# Substitutions in a minibinder against an Actinomycetes TetR-type protein

The target was an HTH tetR-type domain-containing protein from Actinomycetes.

Target sequence: MPKRVDHQERRTRIADALMRVAAQHGLEAVSLRHVATEAGVSAGMVQHYFRTKDEMMTFAMEAVKDRNETRITAAIEALGPAPEPRDLLRTFLVTLLPLGDESRADGRVALAFLAYRAVRPAASPGLRDETAQMVSFMASLLPGNDEAGAAGLLALMEGLGLYLLGGQYTDEQALAALDAQLSRLFGR

Starting binder sequence: MSDYLFDVMALAMKFQAEYIKAELEKIKDDNKKALEILEEYEKTVEKFIKYYEKKVIEDDDEKIKEYLKYIKKVLKKVKKLIKEIKKRL

In silico complex, binder last:
């Protein structure tokens, strides 16, 4: 083991506590004090690894991104090779929707982070590039490389996620709305 | 931080390559349909190459470099197939 095993173990414990605070109390509740209490360490110990609230929020969002990638990769692998483009696209979108307890917790973090960035004057260029690539990826699975259809579908998925987290939509309502739009985009 | 969803998109594109191959086998006597499929796929592959060429300059990521080598080979095969089919039409 590297000489940094104790450092890595403490960082992981604090990071896990950060994610538990974010999942249970929302990203806005993430603070040095709350994370320290949850991790069972001093606030100074937390500050050694995460100096600001912005660092903790960014870490939480990066952790959600990593979990999303793991979940989607596994779901796509389960389709087997050569899936129909519609099935591939649906799997990608459904896996991102907050339909289970873990996905809901991650969805709340993602929503809070998006809202935080949306009200800032200088929205991250990284967010713009990420969104554009996601739209291009989705368009590549639609007939005719339909970029406008893909952009609308991504916005629909985000809106469905919002209504799922707020409880306005059941899982069944969200999936029905998604499938209706997929039928329109592919039925042409 | 690495490019978000790179592993997902790389896997999806590899699966789409296999899907395209299977579709072309089903319709090998329909040159016009095969051309439509291939030209649409060519555009997709070109977009991905352009995006990841930019990312390699920015991030110098070995996984992205390996993917670029793969997808550039795919583009070469697609262009060759398009050329061959156009001779038949």
């Amino acid at each position: 083991m590297p000489k940094r095993v104790d450092h890595q173990e403490r960082r992981t414990r604090i990071a896990d506590a950060l994610m538990r605070v974010a999942a249970q109390h929302g990203l806005e509740a993430v603070s040095l004090r709350h994370v320290a209490t949850e991790a069972g360490v001093s606030a100074g110990m937390v500050q050694h690894y995460f100096r600001t609230k912005d660092e903790m929020m960014t870490f939480a969002m990066e952790a959600v991104k990593d979990r999303n990638e793991t979940r989607i990769t596994a779901a796509i692998e389960a389709l087997g090779p050569a899936p129909e483009p519609r099935d591939l696209l649906r799997t990608f979108l459904v896996t991102l929707l907050p339909l289970g307890d873990e996905s809901r917790a991650d969805g709340r973090v993602a929503l809070a982070f998006l809202a935080y960035r949306a009200v800032r004057p200088a929205a991250s260029p990284g967010l713009r590039d990420e969104t554009a690539q996601m739209v291009s990826f989705m368009a590549s699975l639609l007939p005719g490389n339909d970029e406008a259809g893909a952009a609308g579908l991504l916005a629909l998925m985000e809106g469905l996620g919002l209504y799922l987290l707020g409880g306005q939509y059941t899982d069944e309502q969200a999936l029905a709305a998604l499938d209706a739009q997929l039928s329109r985009l592919f039925g042409r | 931080m690495s490019d978000y969803l790179f592993d997902v998109m790389a896997l999806a594109m590899k699966f789409q390559a296999e899907y395209i191959k299977a579709e072309l086998e089903k319709i090998k006597d329909d040159n016009k349909k095969a051309l439509e499929i291939l030209e649409e796929y060519e555009k997709t592959v070109e977009k991905f190459i352009k995006y990841y060429e930019k990312k390699v300059i920015e991030d110098d990521d070995e996984k992205i470099k390996e993917y670029l080598k793969y997808i550039k080979k795919v583009l070469k095969k697609v262009k060759k197939l398009i050329k061959e089919i156009k001779k038949r039409l």

All structures and binding changes described here were computed predictions, not measurements.

## 1. F15E

F15E, in helix 1 of the binder, was predicted to be neutral. The phenylalanine had lain across target I76, E77, G80, P81 and P83. Glutamate kept only P83 but added a hydrogen bond to the backbone of target A82, which may have offset the lost nonpolar contact. The starting design remained the baseline.

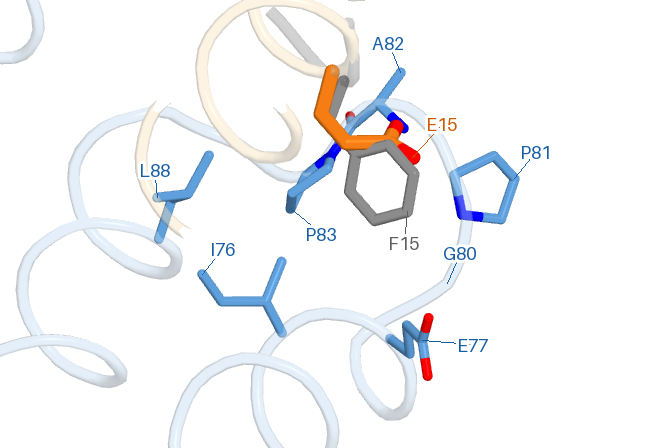
F15E near target I76, A82 and P83, with the old side chain gray, the new one orange and target residues blue. These views use one predicted model apiece and draw its polar contacts as dashes; only those that persist from model to model count as bonds in the text.

## 2. F15A

Alanine at the same position was also predicted to be neutral. It reached only target P83, while binder L5 gained contact with target M134. Since no new hydrogen bond replaced the ring, F15 appeared dispensable despite its broad footprint.

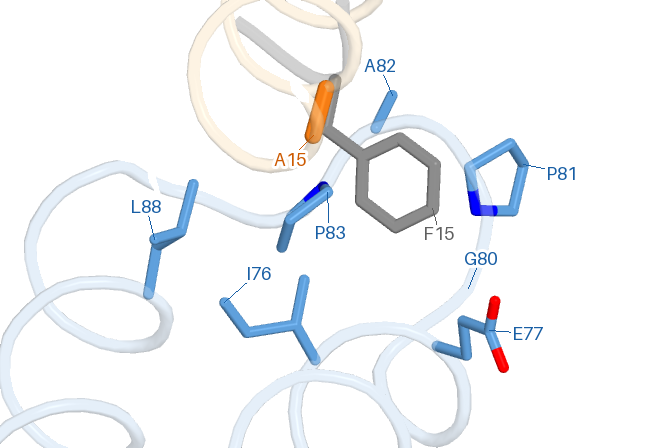
F15A beside target I76, E77, P81 and P83.

## 3. E18G

The helix 1 substitution E18G was predicted to be strongly deleterious. Glutamate had rested against target A82, whereas glycine only grazed P81 and A82. Binder A12 also lost target L88. Glycine favors helices poorly, so a less stable helix 1 may have mattered more than the small contact removed.

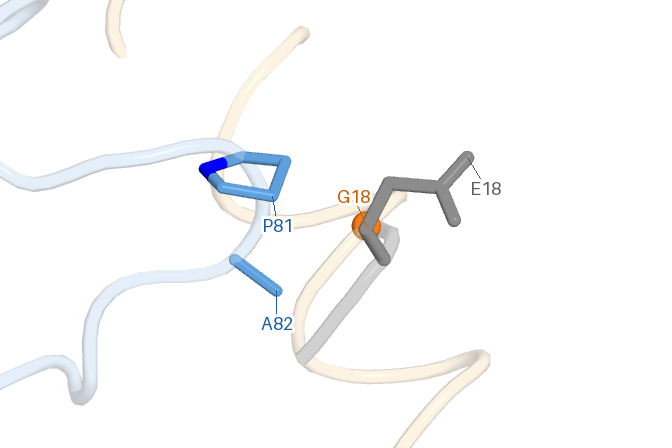
E18G next to target P81 and A82.

## 4. L5F, D7E, K47E

Combining L5F in the N-terminal loop, D7E in helix 1 and K47E in helix 2 was predicted to be strongly deleterious. Position 5 kept target F92 and exchanged E69 for M134, while position 7 retained its backbone hydrogen bond to target E69. K47E replaced a salt bridge to target E147 with two neighboring negative charges. That repulsion was a plausible cause, although no mutant isolated it.

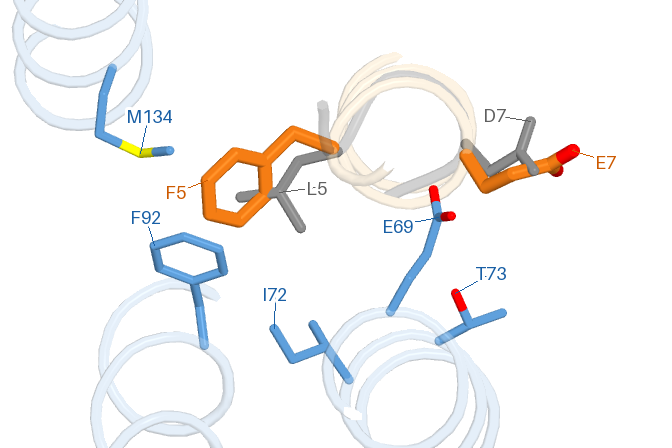
L5F and D7E among target E69, F92 and M134.

## 5. Y4F, D7R, A12M

The mutant carrying Y4F in the N-terminal loop with D7R and A12M in helix 1 was predicted to be neutral. The binder shifted on the target. Lacking a hydroxyl, F4 lost the hydrogen bond to target N68 and lay against K65, N68, E69 and I72. R7 removed a like-charge pairing with target E69 but lost the backbone hydrogen bond to it. M12 extended the alanine's contacts with target L88 and F137 to I76 and F92. Gains and losses may have canceled.

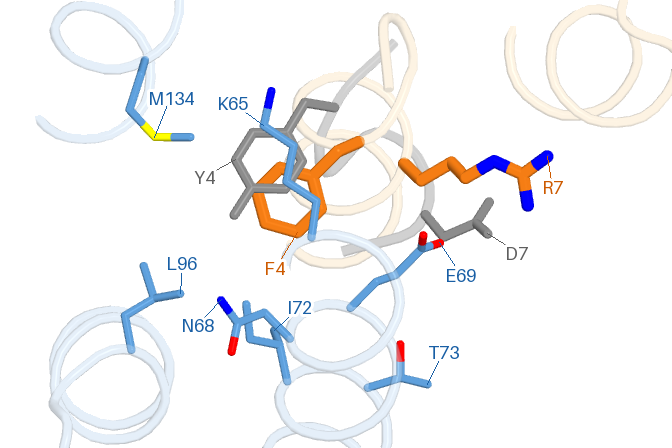
Y4F and D7R near target K65, N68, E69 and I72.

## 6. A12M

On its own, A12M was again predicted to be neutral. The longer side chain reached target I76 and F92 as well as L88 and F137, but binder Y4, E40 and T44 each lost a hydrogen bond. This hydrophobic patch seemed to accommodate a flexible methionine without rewarding the added bulk.

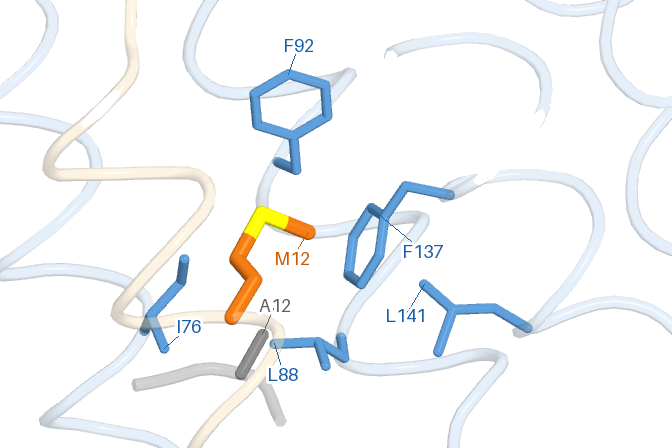
A12M among target I76, L88, F92 and F137.

## 7. V8A

V8A, early in helix 1, was predicted to be beneficial. Valine had contacted target E69, I72 and F92. Alanine kept I72 and formed a backbone hydrogen bond to E69, while binder L5 gained its own backbone bond to E69 and a contact with target N68. A smaller side chain, better suited to a helix than branched valine, probably let this end of the binder settle more closely. This mutant became the baseline.

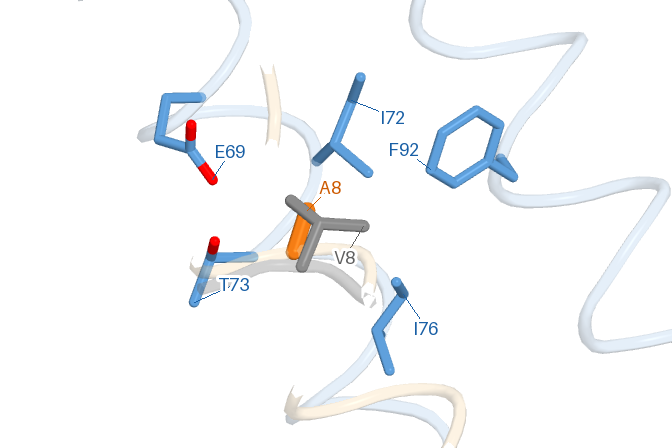
V8A facing target E69, I72 and F92.

## 8. Y52H

On the V8A baseline, Y52H in helix 2 was predicted to be deleterious. Tyrosine had hydrogen-bonded to target Q133, which the shorter histidine scarcely reached. Binder M13 also lost target F137. Reduced reach may have contributed, although the Q133 bond alone need not explain the result.

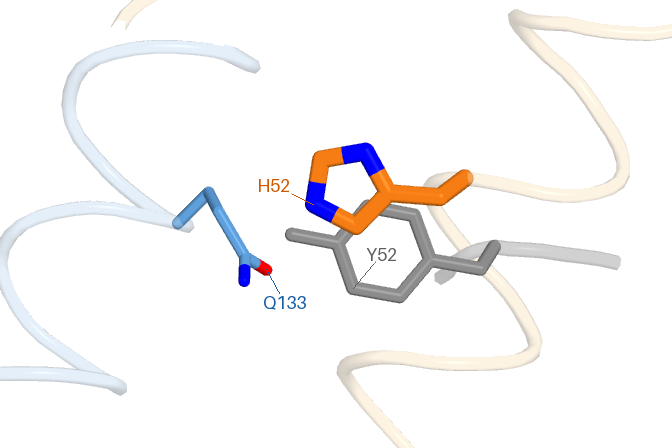
Y52H beside target Q133.

## 9. F6Y

Adding a hydroxyl in helix 1 through F6Y was predicted to be strongly deleterious. Both residues made the same backbone hydrogen bond to target E69. Elsewhere, binder M13 lost target F137, and binder Y19 and K47 lost hydrogen bonds to target E84 and S136. The local contacts did not explain so large an effect.

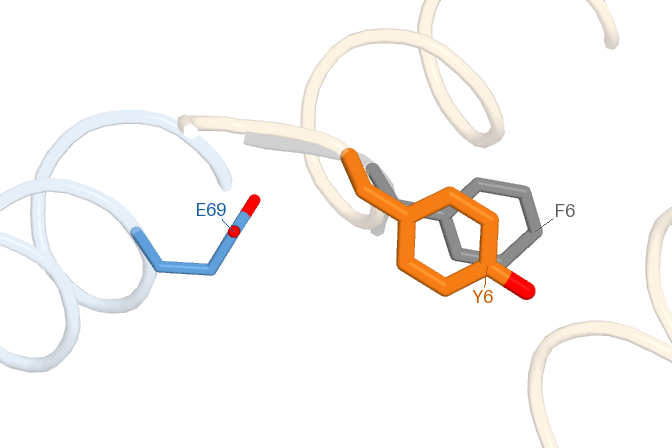
F6Y near target E69.

## 10. L5E, D7N, Y51E

Together, L5E in the loop, D7N in helix 1 and Y51E in helix 2 were predicted to be strongly deleterious. L5 had nestled among target N68, E69, I72, F92, L96 and M134; glutamate made only a hydrogen bond to N68. N7 lost the backbone bond to target E69, and E51 largely withdrew from target Q133. A charged group suits the mostly hydrophobic site of L5 poorly, but the individual effects could not be separated.

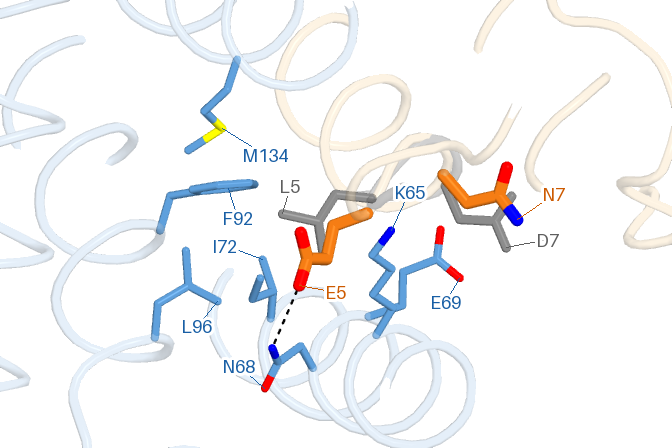
L5E and D7N near target N68, E69, I72, F92 and L96.

## 11. F6H, A8R, K43P

F6H and A8R in helix 1, combined with K43P in helix 2, were predicted to be strongly deleterious. The binder moved, and positions 5, 6 and 8 all lost their backbone bonds to target E69. H6 only brushed target E130, while R8 placed a long, charged side chain against hydrophobic target I72, F92 and L96. Position 43 had no stable target contact before or after, but proline can disrupt a helix. Any of the three could have contributed.

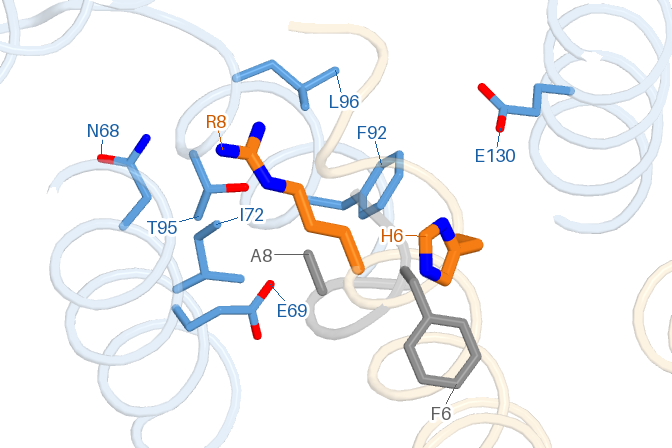
A8R and F6H near target E69, I72, F92, L96 and E130, with the old binder overlaid on the new pose.

## 12. D7R

Introduced alone into the V8A baseline, D7R was predicted to be strongly deleterious. Arginine turned the like-charge pairing with target E69 into a salt bridge, yet positions 5 and 7 lost their backbone bonds to E69, and binder L5 lost target I72. The seating of this segment apparently outweighed charge complementarity. D7R had been tolerated in mutant 5, which retained V8 and carried other substitutions, so its cost seemed to depend on context.

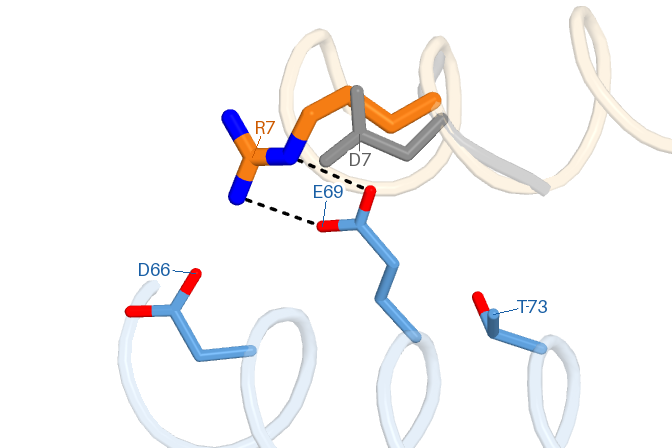
D7R near target D66, E69 and T73.

## 13. F15Y

The prediction for F15Y in helix 1 was neutral. Tyrosine preserved the ring's contacts with target I76, E77, G80, P81 and P83, and its hydroxyl found no hydrogen-bond partner. Like glutamate and alanine before it, it pointed to a permissive position.

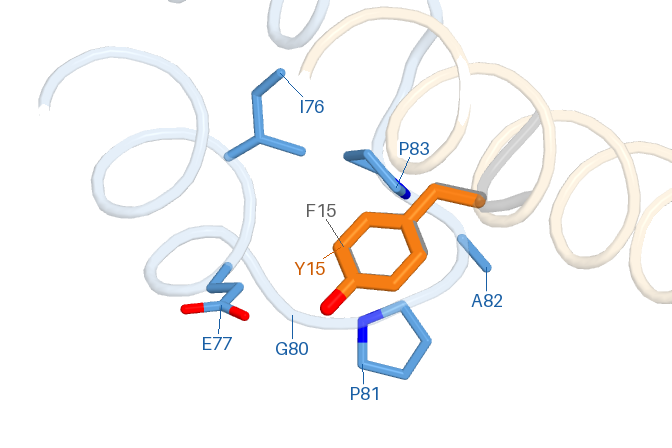
F15Y against target I76, E77, G80, P81 and P83.

## 14. Q16E

Q16E, one residue further along helix 1, was predicted to be deleterious. Glutamate kept the glutamine's contact with target L141 and added a hydrogen bond to target S140, while binder K47 lost its bond to target S136. The cost of partly burying a negative charge beside leucine may have exceeded the value of the new bond.

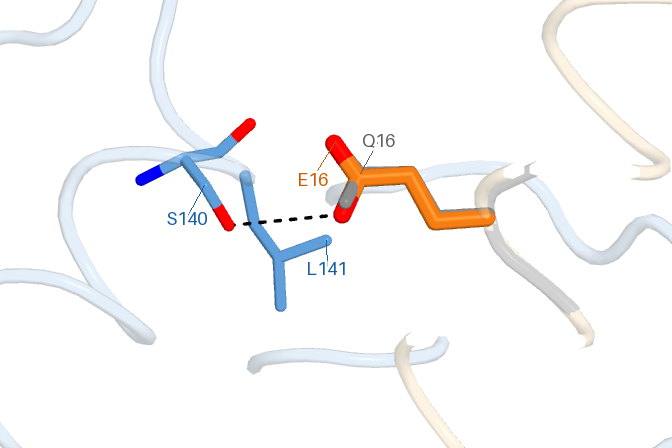
Q16E beside target S140 and L141.

## 15. Y4E

In the N-terminal loop, Y4E was predicted to be neutral. It gave up the tyrosine's contact with target K65 and hydrogen bond to N68, and brought a like charge near target E130. Binder A8 and L11 gained target F92 and T73, respectively, perhaps compensating. Binder Y19 and Y52 lost their hydrogen bonds to target E84 and Q133, suggesting that neither bond was essential.

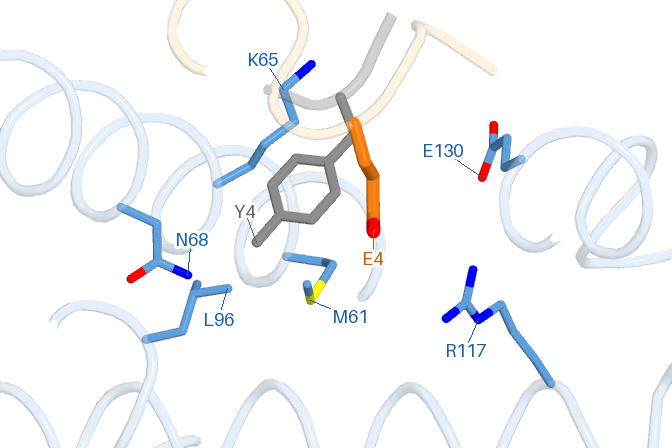
Y4E near target K65, N68 and E130.

## 16. Y19M

Replacing the helix 1 tyrosine in Y19M was predicted to be strongly deleterious. Y19 had covered target A82, E84 and P85 and hydrogen-bonded to E84. Methionine kept A82 and P85 and reached P83 and L88, but lost E84 entirely. Because the hydrogen bond had also vanished in the neutral Y4E mutant, the flat ring against this proline-rich stretch was probably the greater loss.

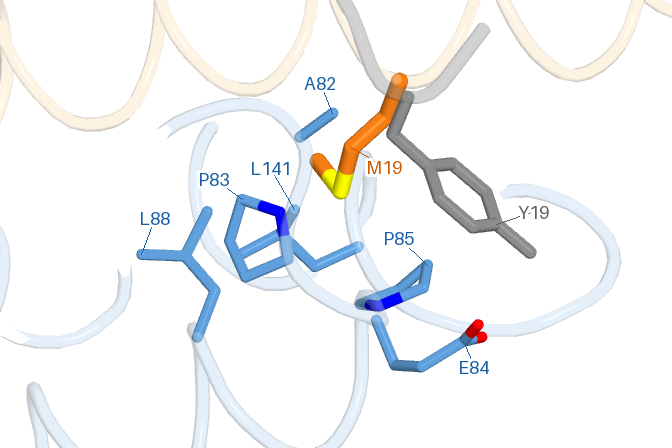
Y19M near target A82, P83, E84, P85 and L88.

## 17. M1G, F15H, Q16H

M1G at the N-terminus, with F15H and Q16H in helix 1, was predicted to be beneficial. M1 had only skimmed target E62, and glycine made no lasting contact. H15 kept target I76, P81 and P83 and hydrogen-bonded to the backbone of G80. H16 retained target L141 and added P85. Histidine offers both a ring for lying against proline and polar nitrogens for bonding to exposed backbone, which may suit this region, but no substitution was tested alone. This mutant became the baseline.

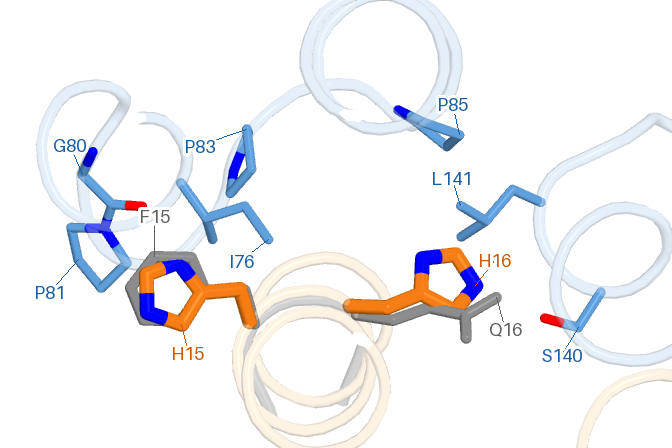
F15H and Q16H near target G80, P81, P83, P85 and L141.

## Final design and target preferences

Mutant 17 was the best design overall, carrying M1G, V8A, F15H and Q16H. Its predicted binding was much better than that of the starting design, and its interface was modelled with confidence.

Final binder sequence: GSDYLFDAMALAMKHHAEYIKAELEKIKDDNKKALEILEEYEKTVEKFIKYYEKKVIEDDDEKIKEYLKYIKKVLKKVKKLIKEIKKRL

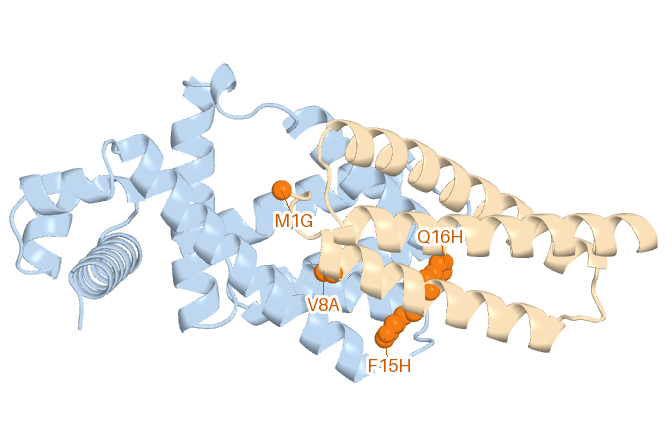
The final complex, with the target pale blue, the binder pale orange and side chains that differ from the start as orange spheres.

The predictions favored a closely seated N-terminal segment. Binder L5 filled the hydrophobic site formed by target I72, F92, L96 and M134, alanine outperformed valine at position 8, and positions 5 and 7 made backbone hydrogen bonds to target E69. Along helix 1, nonpolar M9, A12 and M13 covered target F137, with no benefit from methionine at position 12. Near the target's proline-rich stretch, the predictions favored aromatic Y19, helix-compatible E18 and, as part of a combined change, histidines at 15 and 16. Positions 4 and 15 tolerated varied side chains.

In helix 2, the best design kept F48 against target F137, Y51 against Q133, tyrosine at 52, and lysines at 47 and 54 paired with target E147 and D129. Only position 52 was tested alone there.

The predictions disfavored E18G, Y19M, F6Y, Q16E, Y52H and, alongside A8, D7R. Charged residues at 5 or 8, phenylalanine at 5, proline at 43 and glutamate at 47 or 51 were also suspect, though seen only in combinations. A new salt bridge or hydrogen bond did not by itself ensure better predicted binding.